# Mutating a nanobody against a bacterial thioesterase

Target, a bacterial thioesterase or one domain of it: MEISDYKFSLEFSVRDYECDIQGVVNNANYQHYLEHARHEYLISKGISFSRLHDEGIDLIVLKVEIDYIFPLRSMDRFIVTVDIQREGNVRLAFLQNIFRIPDIKLIARGKVTGVATKKGKPVAPGNLIELLGL

Starting nanobody (VHH): ELQLVESGGGLVQAGGSLTVSCAASGDISGAFLMGWSRQAPGKERELVAEIYGDGYTNYADTVKGRFTISRDNAKNTLYLQMNSLKPEDTAMYYCAAKTFVNPRGFKTHWGQGTQVTVSG

The two are predicted to dock like this:
Amino acid sequence: MEISDYKFSLEFSVRDYECDIQGVVNNANYQHYLEHARHEYLISKGISFSRLHDEGIDLIVLKVEIDYIFPLRSMDRFIVTVDIQREGNVRLAFLQNIFRIPDIKLIARGKVTGVATKKGKPVAPGNLIELLGL
Amino acid sequence: ELQLVESGGGLVQAGGSLTVSCAASGDISGAFLMGWSRQAPGKERELVAEIYGDGYTNYADTVKGRFTISRDNAKNTLYLQMNSLKPEDTAMYYCAAKTFVNPRGFKTHWGQGTQVTVSG
């Protein structure tokens, strides 16, 4: 088993259709940015969503907390970070920040709490712990 | 490699004040997030305070109003001013810094900790 020294980040660009009439990114899209970064992180660690599905394992989001610090605007480029920690025996918390680049301005702070379930019951993350180096 | 060395820990009476410092071996202006975490015996490490490169701060509810985090990029030093200390604040205090790495991702650098003990 190998423990990774680095955590994940992913670069994005704001698209015009994500913005309201004032050119400011609609708040709902921040959840999309956070989710996409989490998805890419899990894939990068070798998580197979099709295999989890075949095994009857669902990854369920229980809570999303977002602090909106500074707006993203049309044509902004930004980075979404992904850090992860265990919370007790069954929960995983994804700690995510959004930074505009190149100035690294803090845009948003997110915490997403999830759980693995099997047949509707929470289960210890099992193989996910090993794959994520937790 | 950014090395972090905490100092300023010690024994202090309840109600007292203490400042802990974290000296970095290099330029911290590139650290997008720095912070203090603490770990008491038998407990999990918990976030105490954090400060972003642009100055935004966040505090644990248990220390809000009593602790103040600050960073001095010119001195490559992070500070935690702790006022109105309680026995529950007794813990090993760790400094951390997060930096981006190429081609993508980030790394967290940890110090070795400084002990704060609050008696009475």

The site lies mostly on the target's β-strands. The binder's CDR2 loop faces target I69, N97, F99, K105, L106 and R109, while CDR1 also touches target F99. CDR3 runs beside target K7, F8 and S9 and reaches across to I79, T81, D83, F99 and I104. Numbering is sequential along each chain and follows no antibody scheme.

All structures and outcomes here are computed predictions, untested by experiment. Each step makes one mutation in the current lead, the best binder so far, and is compared with it.

## Step 1: Y56T

Q: What happens when threonine replaces this CDR2 tyrosine?

A: Y56T scores far below the starting design. The tyrosine rests against target I69, L106 and R109, whereas the variant cannot be placed reliably. Threonine is probably too short to cover that patch.

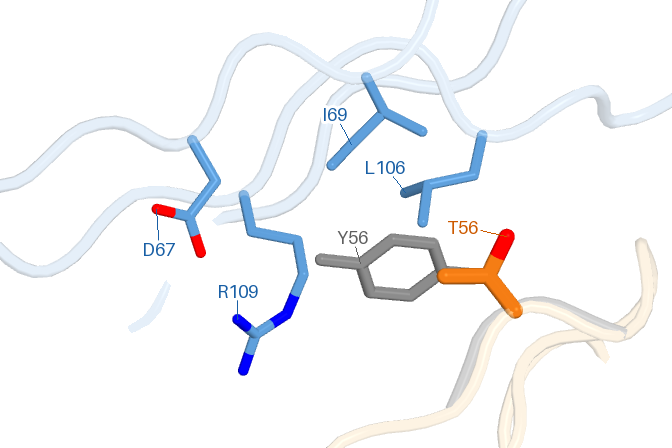
Y56T laid onto the lead's pose, with the old side chain gray, the new one orange, and target D67, I69, L106 and R109 blue. These views use one predicted model apiece and draw its polar contacts as dashes; the discussion ignores those that don't recur across predictions.

## Step 2: Y56R

Q: How does arginine fare at the same position?

A: Y56R greatly reduces predicted binding, and no dependable pose emerges. Arginine has reach, but it lacks the ring and may be repelled by target R109.

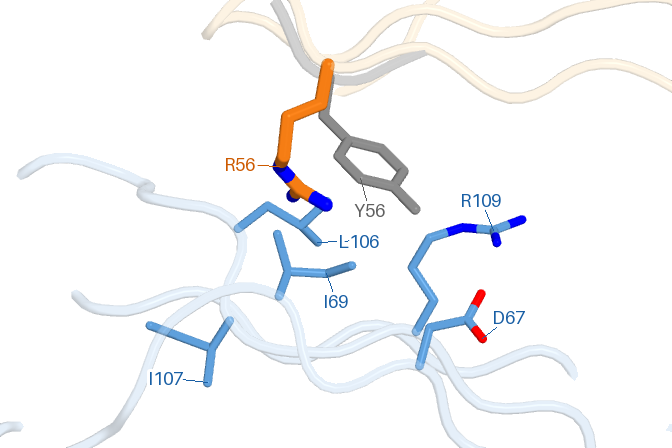
Y56R laid onto the lead's pose, near target D67, I69, L106 and R109.

## Step 3: L33Q

Q: What does a polar side chain do here in CDR1?

A: L33Q leaves predicted binding essentially unchanged and is not kept. Leucine only grazes target N97, while glutamine hydrogen-bonds to it. The new bond may merely repay the cost of taking polar groups out of water.

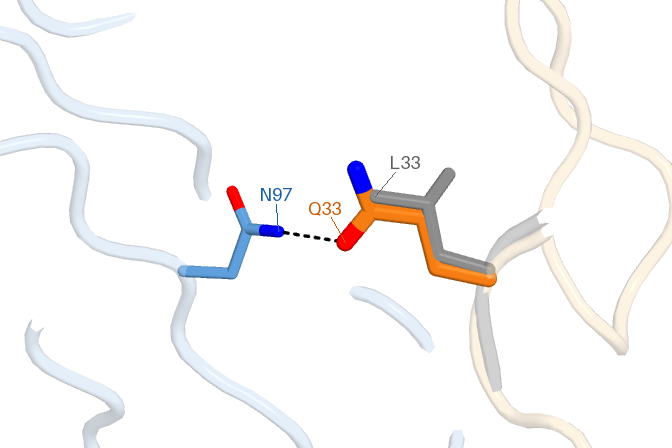
L33Q beside target N97.

## Step 4: F100M

Q: What if methionine replaces this CDR3 phenylalanine?

A: F100M scores far below the current lead. The ring sits against target I79, T81, F99 and I104; with methionine, the binder's placement is uncertain. Both are hydrophobic, so a broad, rigid shape likely matters.

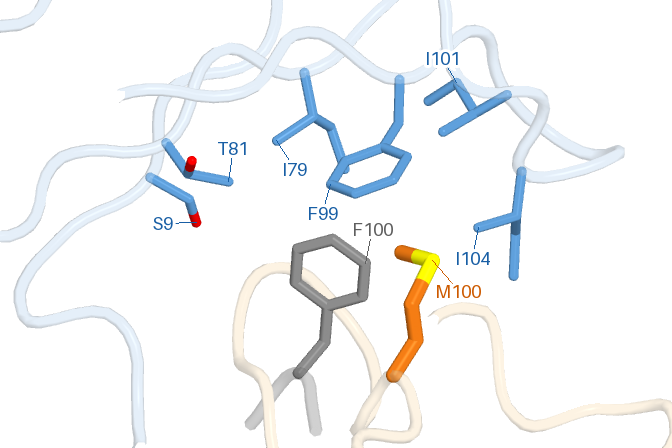
F100M among target I79, T81, F99 and I104.

## Step 5: Y56E

Q: How does an acid do at binder position 56?

A: Predicted binding is sharply reduced by Y56E. Glutamate could in principle pair with target R109, but the variant has no reliable pose. Charge seems a poor substitute for tyrosine's contact with target I69 and L106.

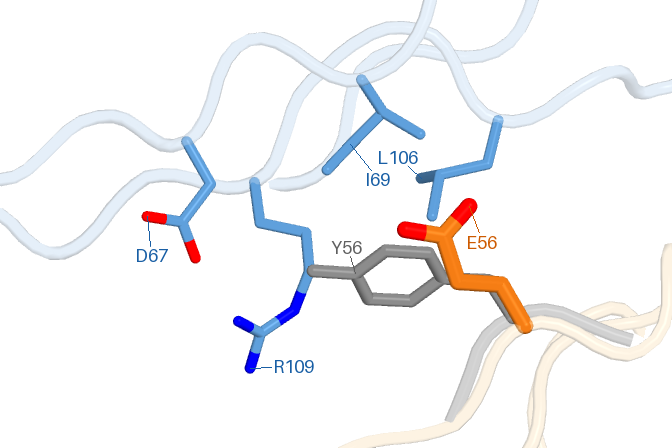
Y56E laid onto the lead's pose, near target D67, I69, L106 and R109.

## Step 6: Y52F

Q: What follows from removing this CDR2 tyrosine's hydroxyl?

A: Y52F scores below the current lead. Tyrosine hydrogen-bonds to target N97 and R109 and lies against both, as well as F99 and L106. Phenylalanine cannot form those bonds, which may explain why its pose is uncertain.

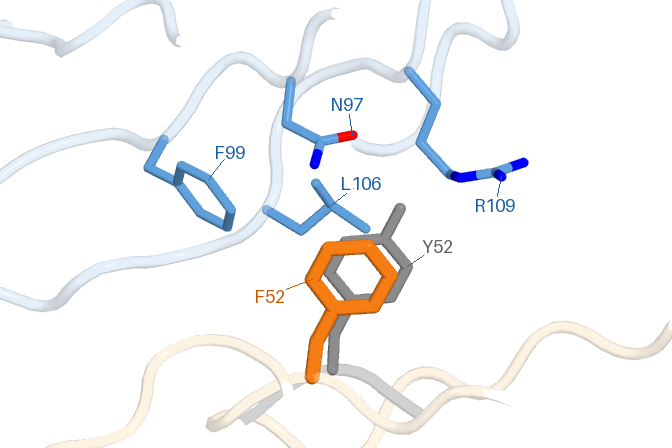
Y52F with target N97, F99, L106 and R109.

## Step 7: F106W

Q: What does a larger ring do here in CDR3?

A: With F106W, predicted binding is about unchanged, so the lead stays. Tryptophan keeps the backbone hydrogen bond with target K7 and contact with K7, T81 and D83. It trades packing against target F8 for hydrogen bonds to the F8 and V82 backbone. Binder K107 gains contact with target Y6, but binder K98 loses its salt bridge to target D83. Gains and losses may cancel.

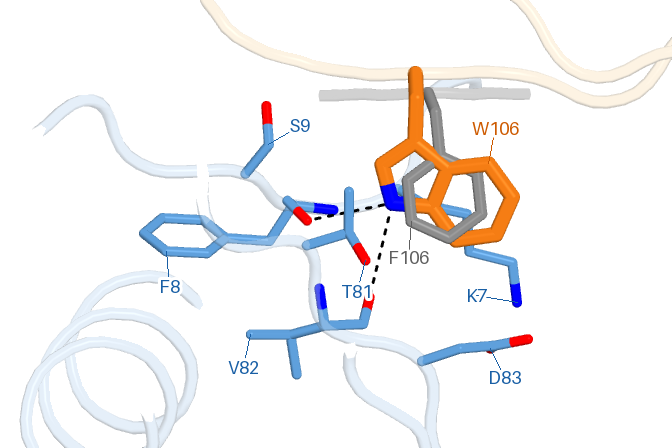
F106W with target K7, F8, T81, V82 and D83.

## Step 8: Y56H

Q: How does histidine compare with tyrosine at binder position 56?

A: Y56H scores far below the current lead and yields no trustworthy pose. Being aromatic is apparently not enough: this smaller, more polar ring may cover target I69, L106 and R109 poorly.

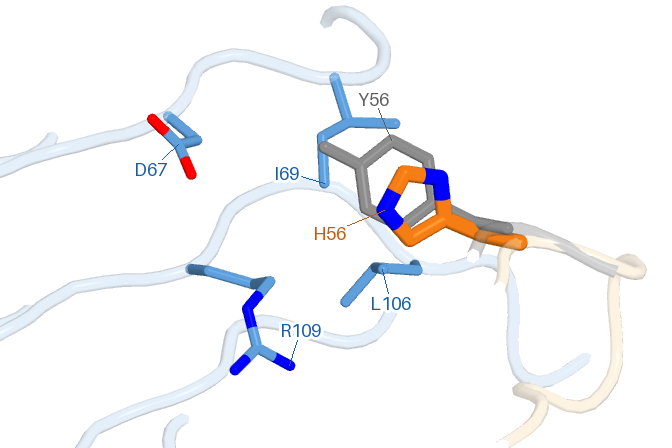
Y56H near target D67, I69, L106 and R109.

## Step 9: E50V

Q: What happens when this CDR2 glutamate becomes valine?

A: E50V strongly reduces predicted binding. Glutamate forms a salt bridge with target R109, which valine cannot make, and the variant's placement is unresolved. The charge pair probably helps anchor CDR2.

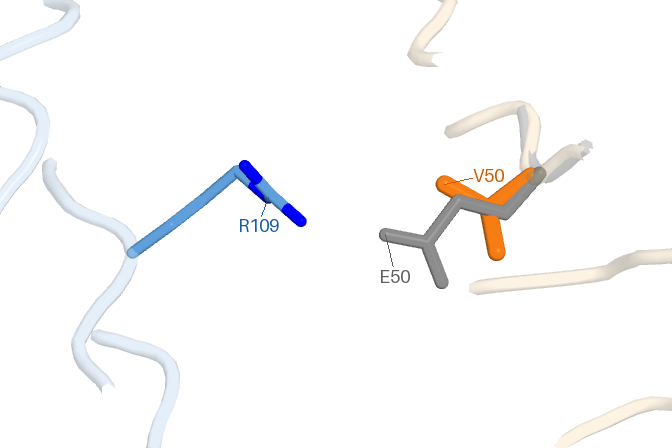
E50V laid onto the lead's pose, beside target R109.

## Step 10: G105Y

Q: What if this CDR3 glycine becomes tyrosine?

A: G105Y scores far above the starting design and becomes the current lead. The backbone hydrogen bond to target S9 remains, and the new ring meets target Y6. Binder P103 and R104 gain backbone hydrogen bonds to target S9, though binder F106 loses contact with target D83. The benefit plausibly comes from both added packing and closer pairing with the target's strand.

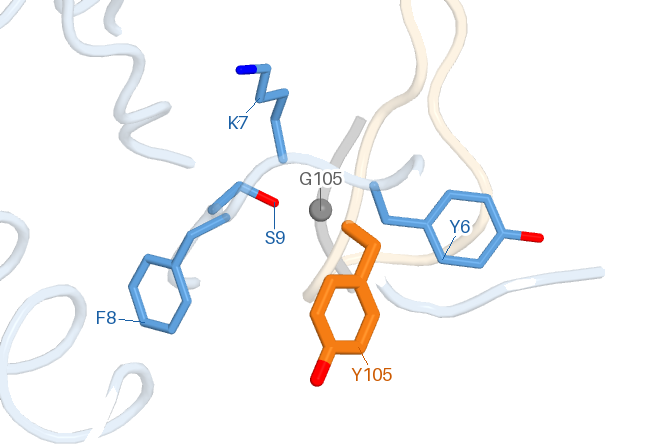
G105Y alongside target Y6, K7, F8 and S9.

## Step 11: P103S

Q: How does serine fare in place of this CDR3 proline?

A: P103S improves predicted binding and joins G105Y in the current lead. Both residues hydrogen-bond to target S9 through their backbone, so the contacts do not explain the gain. Removing proline's constraint may let the loop settle more easily.

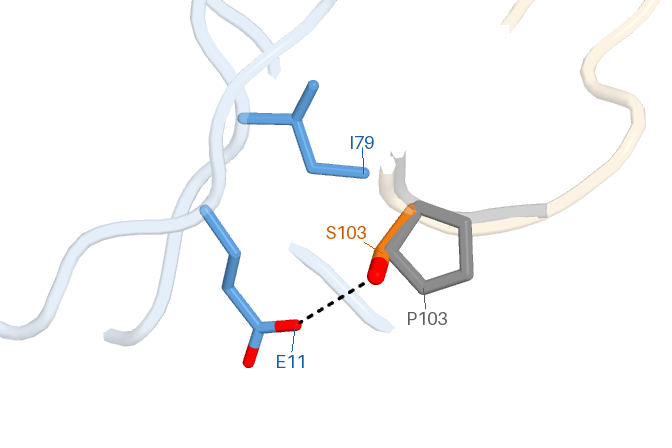
P103S near target E11 and I79.

## Step 12: Y52P

Q: What does proline do at binder position 52?

A: Predicted binding is reduced with Y52P. Of tyrosine's partners, proline keeps only target L106, and binder D54 stops packing against target K105. Binder F32 gains contact with target T81, and binder Y56 a backbone hydrogen bond to target R109, but these apparently fail to compensate.

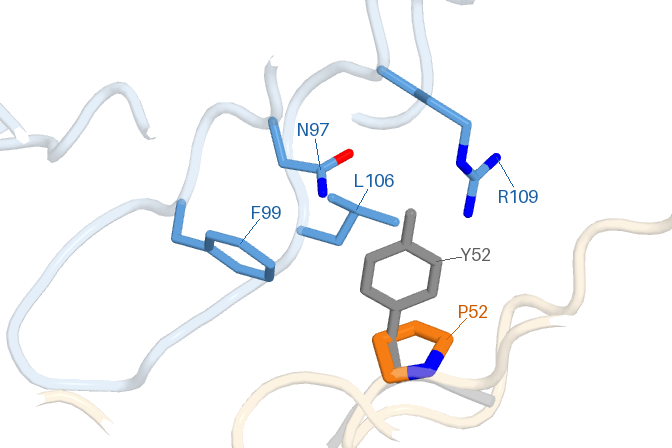
Y52P with target N97, F99, L106 and R109.

## Step 13: F106E

Q: What if binder position 106 carries a negative charge?

A: F106E scores far below the current lead. Phenylalanine nestles against target K7, F8, T81 and V82, while the glutamate variant has no dependable pose. Lost ring packing and repulsion from nearby target D83 are plausible causes.

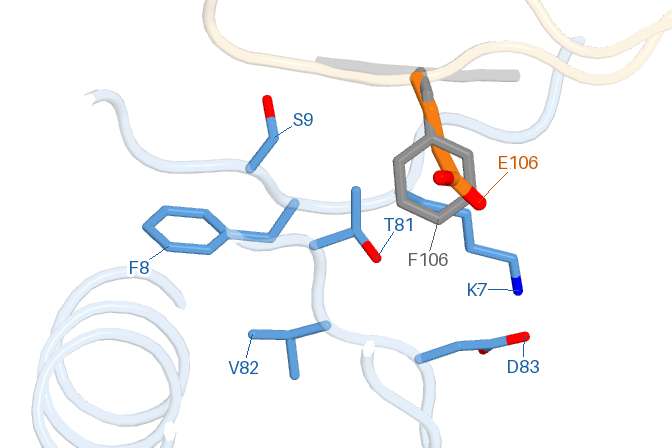
F106E with target K7, F8, T81, V82 and D83.

## Step 14: S103R

Q: How does arginine compare with serine at binder position 103?

A: S103R leaves predicted binding roughly unchanged, and serine stays. Arginine keeps the backbone bond to target S9, adds a salt bridge with target E11, and touches target I79 and I101. However, it approaches the positive target R77, and binder D54 loses packing against target K105, perhaps offsetting the gains.

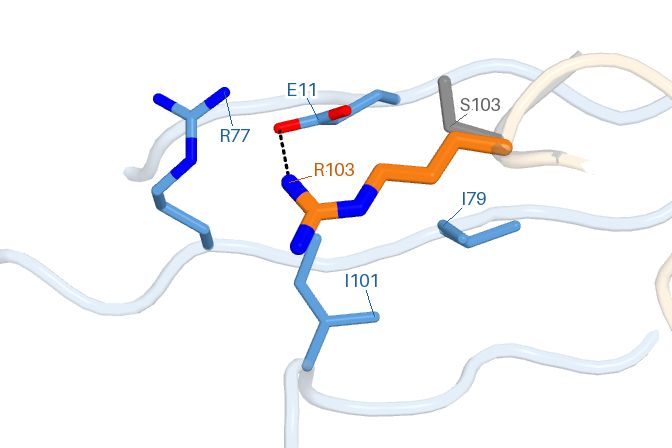
S103R among target E11, R77, I79 and I101.

## Step 15: Y52N

Q: What happens with a small amide at binder position 52?

A: Y52N greatly reduces predicted binding, leaving the pose in doubt. Asparagine can form hydrogen bonds, but is probably too short to bridge target N97 and R109 as tyrosine does.

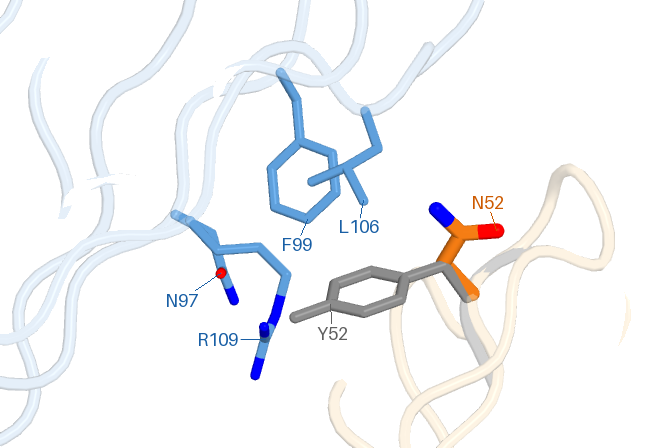
Y52N laid onto the lead's pose, with target N97, F99, L106 and R109.

## Step 16: F106W

Q: How does tryptophan fare now that the binder carries G105Y and P103S?

A: F106W scores above the current lead and is carried forward. It retains the backbone bond with target K7 and packing against K7, F8 and T81. It also hydrogen-bonds to the target F8 backbone and touches target D83 in place of V82. Binder K98 again loses its salt bridge to target D83.

Unlike in step 7, tryptophan both lies against target F8 and bonds to it. The earlier mutations may have positioned the loop to suit the larger ring.

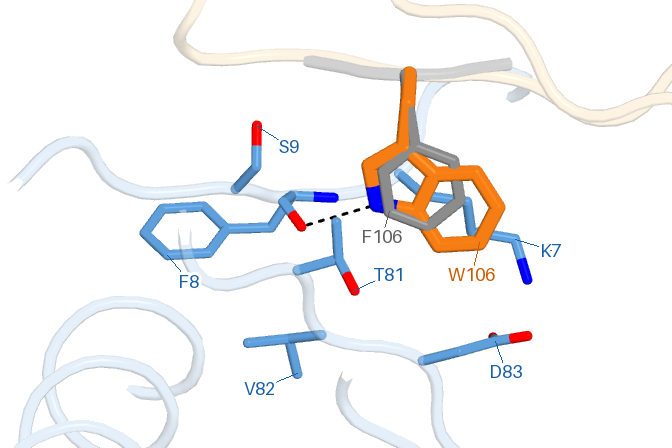
F106W with target K7, F8, T81, V82 and D83.

## Step 17: Y52L

Q: What does leucine do at binder position 52?

A: Y52L scores far below the current lead. Leucine still touches target F99 and L106 but loses N97 and R109. Binder D54 also loses its hydrogen bond to the target L106 backbone, and binder N58 its contact with target R109, suggesting a wider loosening of CDR2.

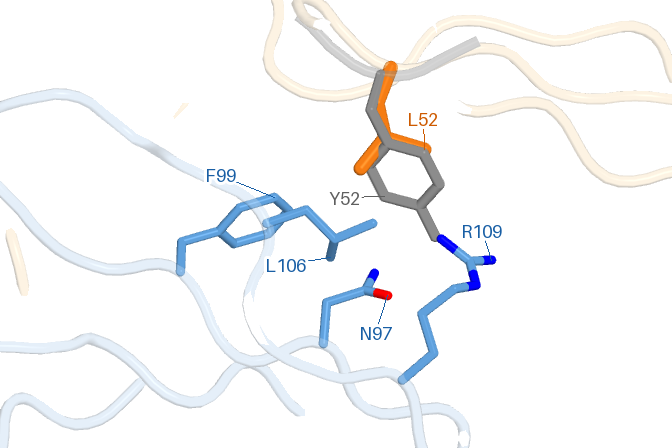
Y52L with target N97, F99, L106 and R109.

## Step 18: E50R

Q: What follows from reversing the charge at binder position 50?

A: Predicted binding is heavily reduced by E50R. The salt bridge with target R109 gives way to neighbouring positive charges. Binder Y56 gains a hydrogen bond to that arginine, but binder Y52 loses its own and N58 loses contact. Binder D54 also loses its bond to the target L106 backbone. Together with E50V, this points to a need for negative charge here.

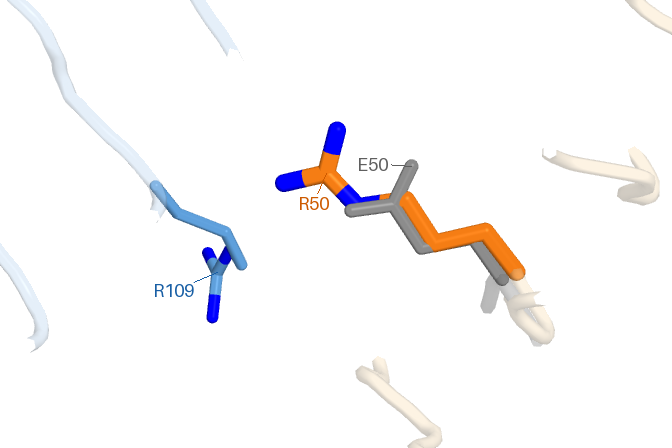
E50R beside target R109.

## The final design

The best design carries G105Y, P103S and F106W. It scores far above the start, and its interface is predicted with confidence.

Final sequence: ELQLVESGGGLVQAGGSLTVSCAASGDISGAFLMGWSRQAPGKERELVAEIYGDGYTNYADTVKGRFTISRDNAKNTLYLQMNSLKPEDTAMYYCAAKTFVNSRYWKTHWGQGTQVTVSG

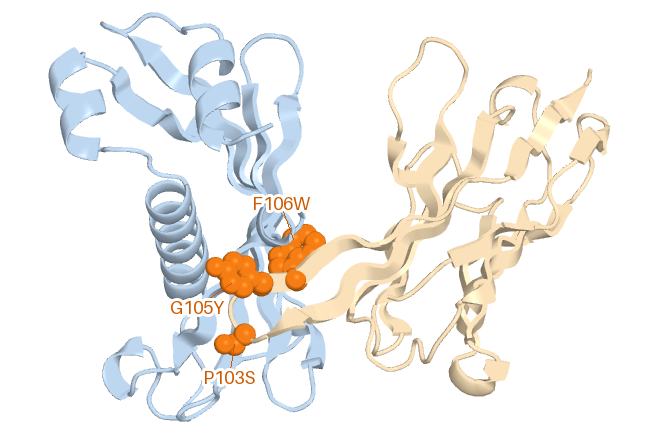
The whole final complex, with the target pale blue, the binder pale orange, and the side chains changed by P103S, G105Y and F106W as orange spheres.

## What this target wants from a binder

In CDR2, the predictions favor surrounding target R109 with a glutamate at binder position 50 and tyrosines at 52 and 56. Y52 supplies both a ring and a hydrogen-bonding hydroxyl, while Y56 covers target I69 and L106. Every replacement tried at these positions scores lower, although the contacts do not clearly explain why proline at 52 costs less than leucine or asparagine.

In CDR3, they favor backbone pairing with target K7 and S9, supported by aromatic side chains: phenylalanine at 100 for the patch around target I79 and F99, tyrosine at 105 for target Y6, and tryptophan at 106 once Y105 and S103 are present. At 103, serine scores above proline, and arginine does about as well as serine.

The predictions argue against removing or reversing the charge at 50, replacing either CDR2 tyrosine, or giving up the rings at 100 and 106. An extra hydrogen bond or salt bridge, as with L33Q or S103R, need not improve predicted binding.